The target, UPF0386 protein CC_0226 from Caulobacter vibrioides: MNISKPQQRTLHALAQGGRIELERDDNGRIISADCLTRDGWALTDCTVAVFQSLKRKRLIASQDGGPYRITRLGLANLRAQLDNRVGAKAW

The starting nanobody: QLQLVESGGGLVQAGGSMRLSCAASGTFSGYNMGWHRQAPGKQRELVAKIAGRRITYDDSVKGRFTISRDNTKNTVYLQMNSLKVEDTAVYYCAAPDGYYGELPYWGQGTQVTVSS

The two are predicted to dock like this:
Amino acid sequence: MNISKPQQRTLHALAQGGRIELERDDNGRIISADCLTRDGWALTDCTVAVFQSLKRKRLIASQDGGPYRITRLGLANLRAQLDNRVGAKAW
Amino acid sequence: QLQLVESGGGLVQAGGSMRLSCAASGTFSGYNMGWHRQAPGKQRELVAKIAGRRITYDDSVKGRFTISRDNTKNTVYLQMNSLKVEDTAVYYCAAPDGYYGELPYWGQGTQVTVSS
Repeated sequence: MNISKPQQRTLHALAQGGRIELERDDNGRIISADCLTRDGWALTDCTVAVFQSLKRKRLIASQDGGPYRITRLGLANLRAQLDNRVGAKAW
Repeated sequence: QLQLVESGGGLVQAGGSMRLSCAASGTFSGYNMGWHRQAPGKQRELVAKIAGRRITYDDSVKGRFTISRDNTKNTVYLQMNSLKVEDTAVYYCAAPDGYYGELPYWGQGTQVTVSS
């Protein structure tokens, strides 16, 4: 699966215990997607476009309207993108 | 390669105000920055932080201190109002390093002394 460098850096932060929290306007449109580390620091790489792409690819998910976190698929794609790993495999 | 320099500290009477500045060199943008303080005999504690769009304060300073950022000057401020003797401390600015949440970049500190 093709993921960009900003997408990969976002997934990496989520794998370290981070989360994405959304802000929406009154019409329900997403106005920000804040990627926060475990200690609450924000990453610049996570734009709304990055968030939407990761969600469409099922690399992140939310439970019960809560913050978005990395999925099993996201972890598999992240490890396939690291320098010491080959591409994704059906294991 | 990132340096943080605090300024603005000094002696002030209780009830007074003071504004601290944290100027950065290098590629620092003020996107993530925290003010910490260390009172005599105590451990360093977070006072206020900016994390992207989010601002967080310690309960002991809420309503009295305000953190702000001036992106045009690469500077982050701490406005301190209604100062109390217990606010006496060395104040440090610090910034995290990327994804890991470590705070490897610290200033040298500026002394704030609040007299009664």

The site centres on the target's Trp41, in a strand, which the binder meets with Asn32 from CDR1, Lys49 and Ala51 from CDR2, and Pro96 and Leu103 from CDR3. CDR2 also reaches the target's acidic Glu21 and Asp34, while CDR3 reaches a target helix bearing Arg9 and His12. Numbering is sequential along each chain and follows no antibody scheme.

All structures and binding effects here come from computation, not measurement. Each candidate is built on the baseline, the best design so far, and compared with it.

Problem: The binder's Gly101, in CDR3, only grazes target Asp39 and Trp41. Would G101L count as an affinity-maturing swap?

Solution: Yes, predicted affinity rises greatly. Leu101 rests against target Thr37, Trp41 and Leu43, probably covering a largely nonpolar patch that glycine leaves open. Binder Tyr100 also gains target Arg9, while binder Tyr99 leaves target Leu43. G101L enters the baseline.

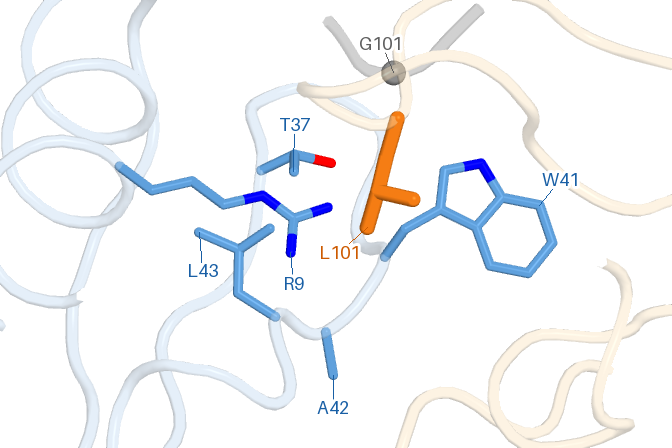
G101L near target Thr37, Trp41 and Leu43, with the old binder laid onto the new pose, the old residue gray, the new orange and the target's blue. Throughout, dashed lines are the polar contacts of just the one model drawn; the discussion ignores those that don't recur across predictions.

Problem: The binder's Tyr99 lies against target Arg9 and hydrogen-bonds to it through its own backbone. Is it correct to say that Y99D outperforms the baseline?

Solution: No, it is predicted to underperform. Asp99 forms a salt bridge with that arginine, but an exposed charge pair may not repay the loss of a broad aromatic surface.

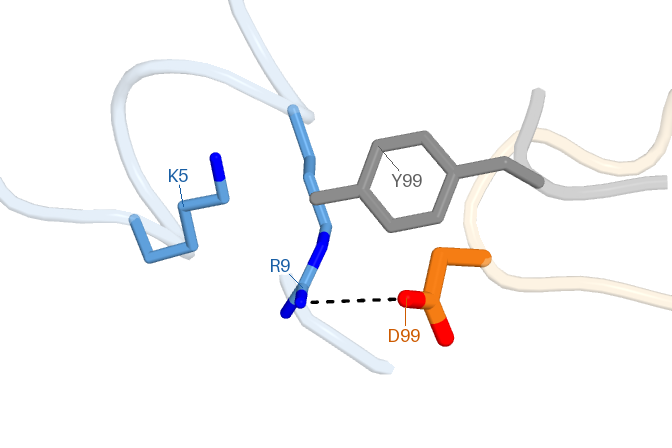
Y99D with target Lys5 and Arg9.

Problem: The binder's Met33 brushes target Trp41, and its Arg53 has a salt bridge to target Glu23 and a hydrogen bond to target Ser32. Is M33I/R53N bad news for binding?

Solution: No, good news: predicted binding rises, and both swaps join the baseline. Ile33 still only brushes the tryptophan and Asn53 has no lasting partner, so these contacts do not explain the gain.

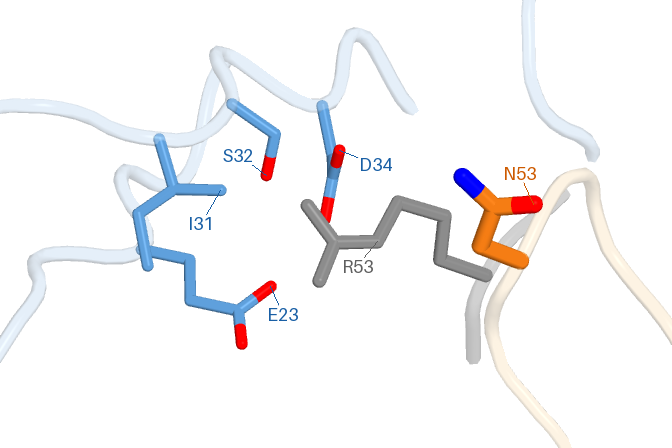
R53N with target Glu23, Ser32 and Asp34.

Problem: The binder's Asn53 stays largely clear of the target. May one ask whether reverting it, N53R, is bad news?

Solution: It is computed to be neither good nor bad, and the baseline stands. Arg53 recovers its bonds to target Glu23 and Ser32 without evident benefit, which points to M33I as the source of the previous gain.

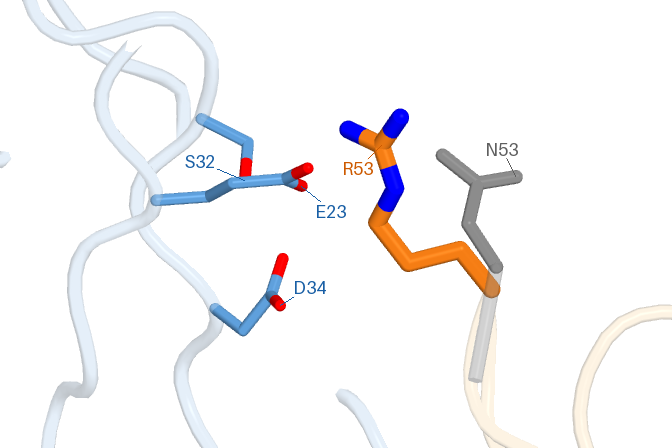
N53R with target Glu23, Ser32 and Asp34.

Problem: The binder's Gly30 has no regular target partner, and its Ile33 grazes target Trp41. Would G30S/I33M mature affinity?

Solution: No, it probably erodes predicted affinity. Contacts at both positions are unchanged and offer no explanation. Perhaps branched isoleucine supports CDR1 better than flexible methionine.

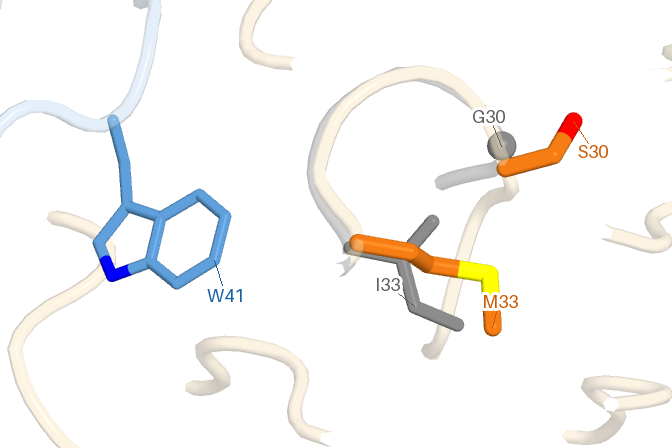
G30S/I33M with target Trp41.

Problem: The binder's Tyr100 hydrogen-bonds to target Gln8 and leans on target Arg9 and His12, while its Ile33 skims target Trp41. Does I33M/Y100D outperform the baseline?

Solution: No, it falls far short in predicted binding, and no reliable binding arrangement emerges. Losing the ring against the helix is a plausible cause, though I33M may contribute.

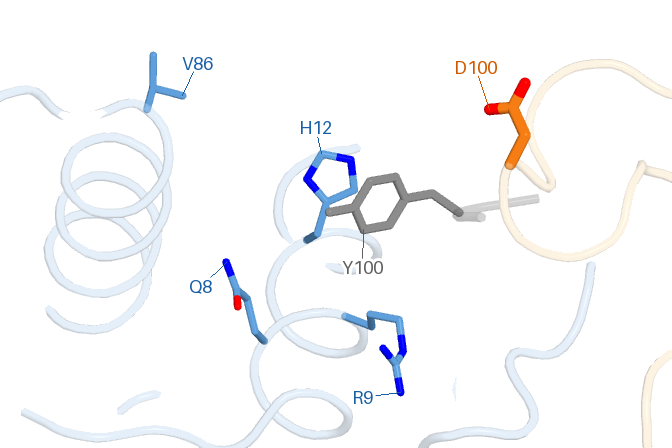
Y100D with target Gln8, Arg9 and His12.

Problem: Neither Gly30 nor Asn53 of the binder holds a consistent target contact. Frankly, is G30S/N53R bad news?

Solution: No, predicted binding rises slightly, and both swaps are kept. Arg53 hydrogen-bonds to target Ser32 and now pairs with target Asp34. Since N53R alone is neutral, Ser30 may help, but it has no contact to show how.

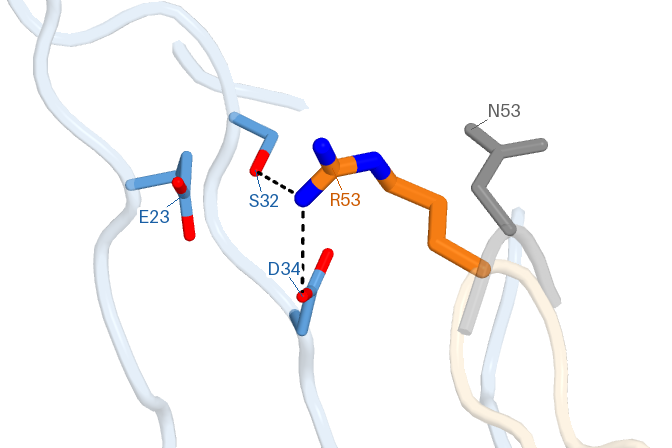
N53R beside target Glu23, Ser32 and Asp34.

Problem: The binder's Lys49 hydrogen-bonds to the backbone of target Asp39 and lies along target Gly40 and Trp41. Its Tyr31 just reaches target Thr44. Might Y31S/K49F be bad news?

Solution: Yes, very bad news for predicted binding, and the binder cannot be placed with confidence. Phenylalanine cannot donate lysine's hydrogen bond, a likely cost, although the two swaps are not separated here.

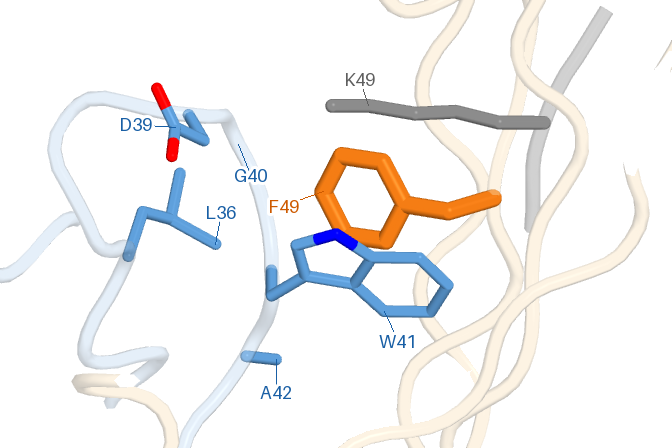
K49F with target Asp39, Gly40 and Trp41.

Problem: The binder's Ala95 grazes target Trp91, and its Tyr100 engages target Gln8, Arg9 and His12. Would A95M/Y100S be considered affinity-maturing?

Solution: No, computed affinity erodes sharply, leaving no dependable model of the complex. Serine is probably too small to replace the ring, and methionine could also crowd the base of CDR3.

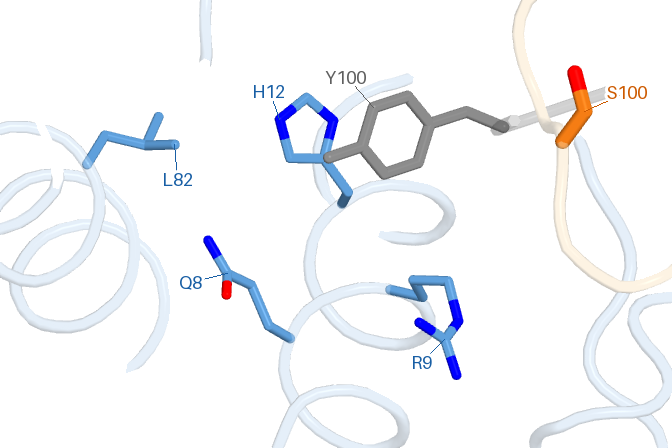
Y100S with target Gln8, Arg9 and His12.

Problem: The binder's Lys49 meets target Asp39, Gly40 and Trp41, whereas its Tyr105 has no lasting target contact. Is it fair to say that K49Y/Y105I outperforms the baseline?

Solution: No, it is predicted to do far worse, and its placement is uncertain. Tyrosine can donate a hydrogen bond, but its rigid ring may not fit where lysine does. Y105I could share the blame.

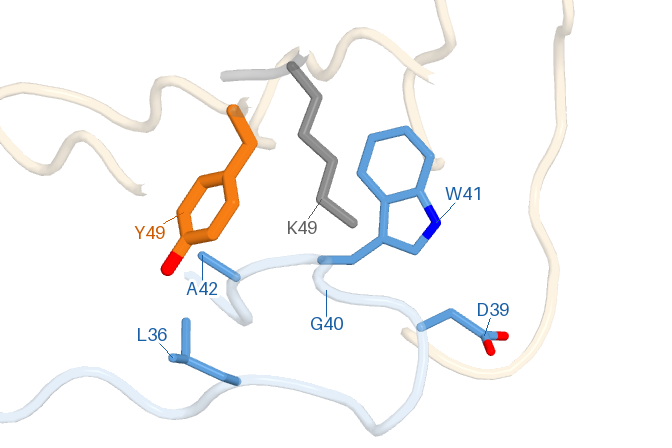
K49Y with target Asp39, Gly40 and Trp41.

Problem: The binder's Pro104, late in CDR3, sits against target Lys89 and Trp91. Is P104M bad news for binding?

Solution: Yes, modelled binding suffers. Met104 contacts target Trp41 instead, and among other rearrangements binder Tyr100 loses target Arg9. Proline's ring probably both shapes the loop and suits the target's C-terminal tail.

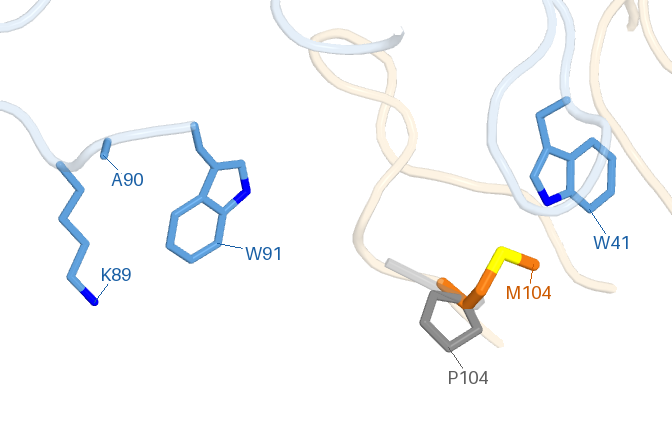
P104M with target Trp41, Lys89 and Trp91.

Problem: The binder's Ile33 lightly meets target Trp41, and its Gly98 has no fixed partner. May one ask whether I33M/G98P is bad news?

Solution: Yes, predicted binding weakens. The binder shifts, Pro98 only grazes target Arg9, and binder Tyr99 and Tyr100 stop resting against that arginine. Proline may restrict a turn that needs glycine's freedom, though I33M is also suspect.

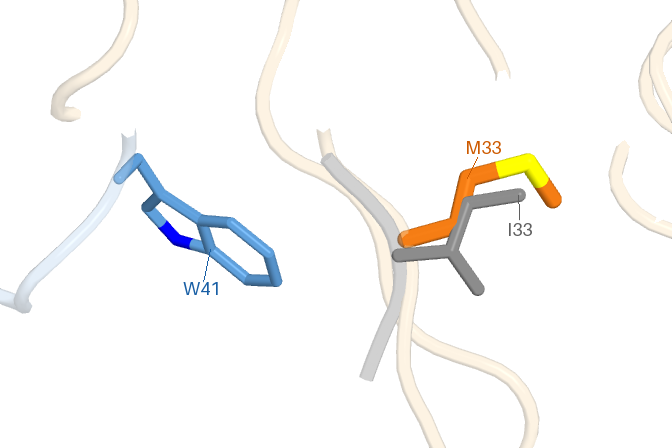
I33M with target Trp41.

Problem: The binder's Lys49 runs past target Gly40 and Trp41 to bond with the backbone of target Asp39. Would K49V alone mature affinity?

Solution: No, predicted affinity drops steeply, with no convincing fit to the target. This isolates position 49. Valine lacks both lysine's reach and its amino group, and that combination probably anchors CDR2.

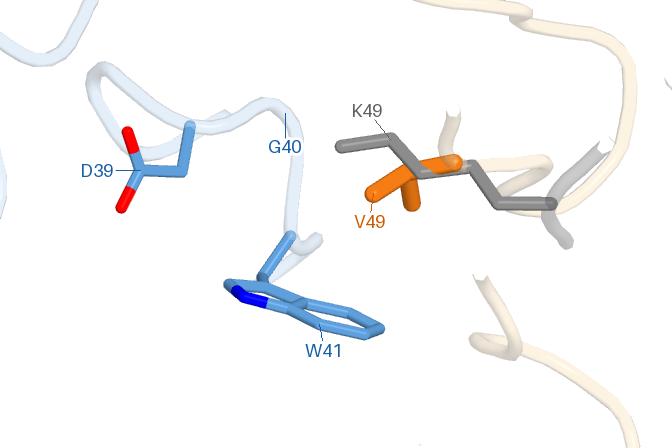
K49V with target Asp39, Gly40 and Trp41.

Problem: The binder's Tyr100 spans target Gln8, Arg9 and His12. Is it correct that Y100N outperforms the baseline?

Solution: No, it underperforms by a wide computed margin. The binder moves, and Asn100 gives up the helix for a backbone hydrogen bond to target Trp91. Binder Tyr99 loses target Arg9 too, suggesting that the ring at 100 positions this stretch of loop.

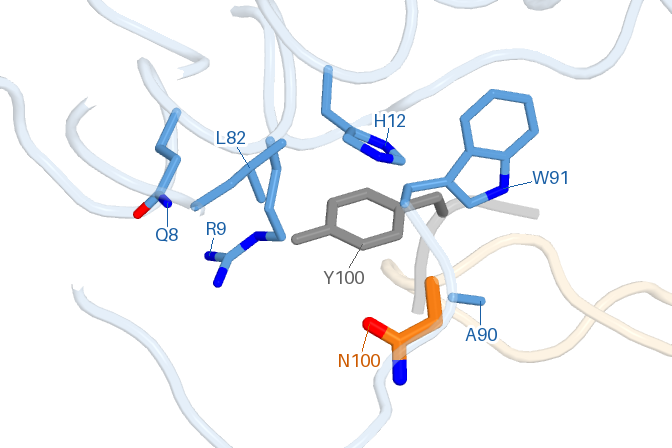
Y100N with target Gln8, Arg9, His12 and Trp91.

Problem: The binder's Arg54 forms salt bridges with target Glu21 and Asp34 and touches target Leu36. Its Tyr99 holds target Arg9. Plainly put, is R54Y/Y99L bad news?

Solution: Yes, predicted binding suffers greatly. Tyr54 keeps the same neighbours without the salt bridges, Leu99 only skims target Arg9 and Leu43, and binder Tyr100 loses target Gln8 and Arg9. Lost charge pairing and a looser hold on the helix may both matter.

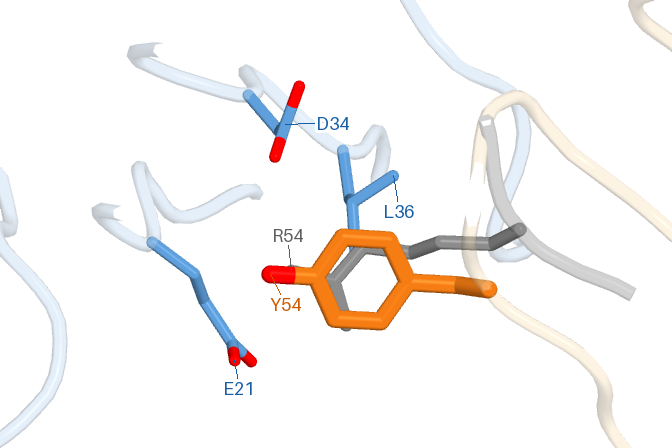
R54Y with target Glu21, Asp34 and Leu36.

Problem: The binder's Arg53 and Arg54 both pair with target Asp34, and also bond to target Ser32 and Glu21 respectively. Might R53H/R54H be bad news?

Solution: Yes, the predicted loss is large. Both histidines hydrogen-bond with target Asp34, but the salt bridges vanish, and binder Tyr100 again loses target Gln8 and Arg9. Shorter and mostly neutral, histidine seems a poor match for this acidic patch.

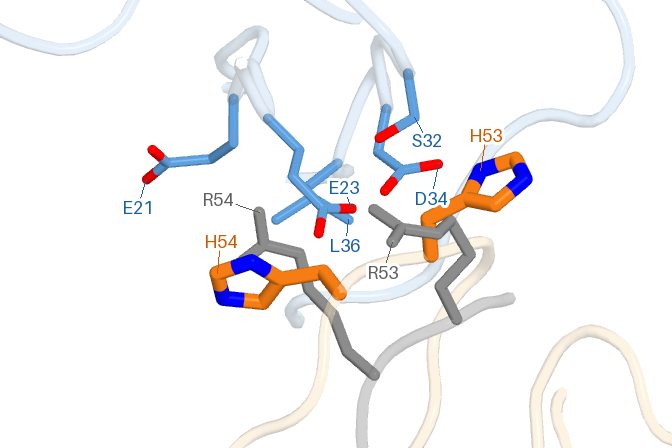
R53H/R54H with target Glu21, Ser32, Asp34 and Leu36.

Problem: The binder's Tyr100 holds the target helix, and its Pro104 meets target Lys89 and Trp91. Would Y100N/P104E count as affinity-maturing?

Solution: No, expected affinity erodes severely. Neither new residue keeps a stable contact, and the shifted binder's Leu101 leaves target Trp41. Binder Glu102 also approaches target Asp39, where like charges probably repel.

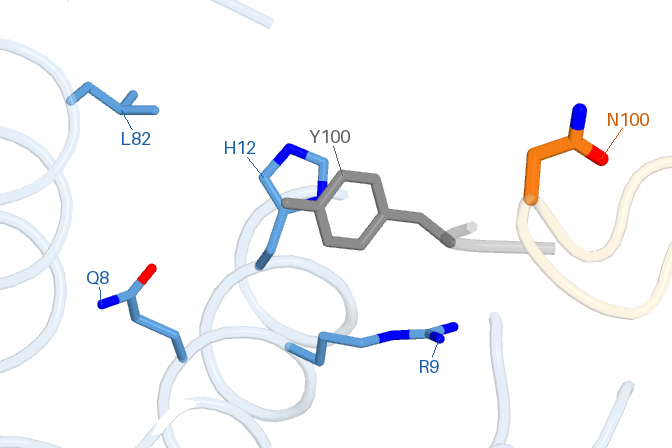
Y100N with target Gln8, Arg9 and His12.

Problem: The binder's Lys49 bonds to the backbone of target Asp39, and its Arg54 pairs with target Glu21 and Asp34. Does K49H/R54Y outperform the baseline?

Solution: No, its predicted binding is far weaker, and no trustworthy complex results. Removing two positive charges from CDR2 likely weakens two anchors at once, in unknown shares.

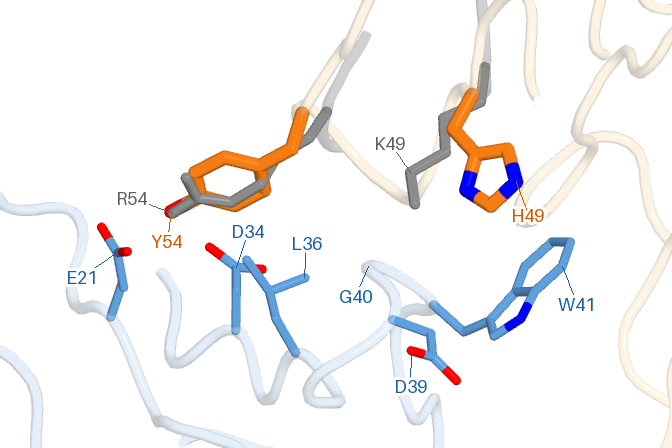
K49H/R54Y with target Glu21, Asp34, Asp39 and Trp41.

Problem: The binder's Asn32 nestles against target Trp41 and Ala42, hydrogen-bonding to the alanine's backbone. Is N32L bad news for binding?

Solution: Yes, computed binding suffers heavily, and the binder's position becomes unclear. Leucine is similar in size but has no side-chain amide, so it probably leaves the target backbone without a partner.

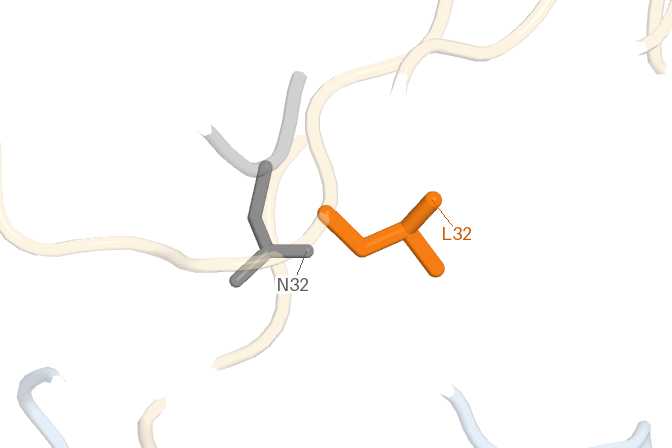
N32L, with the old binder laid onto the new pose.

The best design carries G30S/M33I/G101L, with Arg53 restored. It is predicted to bind far better than the starting nanobody, and its modelled interface is moderately confident.

Its sequence: QLQLVESGGGLVQAGGSMRLSCAASGTFSSYNIGWHRQAPGKQRELVAKIAGRRITYDDSVKGRFTISRDNTKNTVYLQMNSLKVEDTAVYYCAAPDGYYLELPYWGQGTQVTVSS

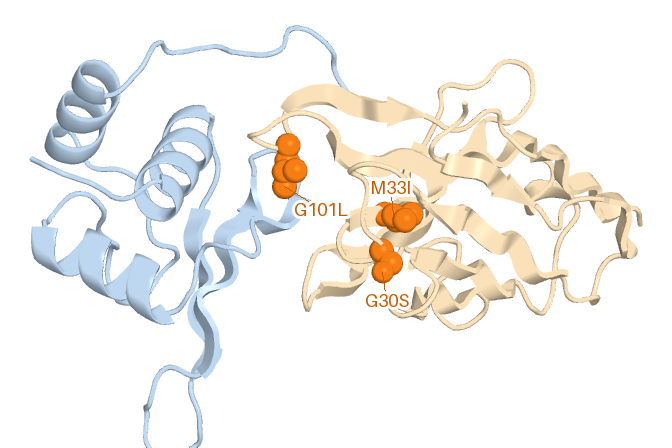
The whole final complex, with the target pale blue, the binder pale orange and side chains that differ from the start as orange spheres.

The predictions favor a binder that surrounds target Trp41 while bonding to the backbone beside it. Binder Leu101 supplies nonpolar bulk there and gives the largest gain, alongside binder Ala51 and Pro96. The backbone bonds call for an amide at binder position 32 and a long, flexible lysine at 49.

Around that centre, they favor the binder's positive Arg54 at the acidic patch, its aromatic Tyr99 and especially Tyr100 against the helix, and its Pro104 against the tail. Isoleucine appears preferable to methionine at binder position 33, while 53 accepts arginine or asparagine. They disfavor small polar residues at 100, valine and probably rings at 49, leucine at 32, and combinations that strip CDR2 of its charge at 54. A new salt bridge alone, as at 53 or 99, is no assurance of better predicted binding.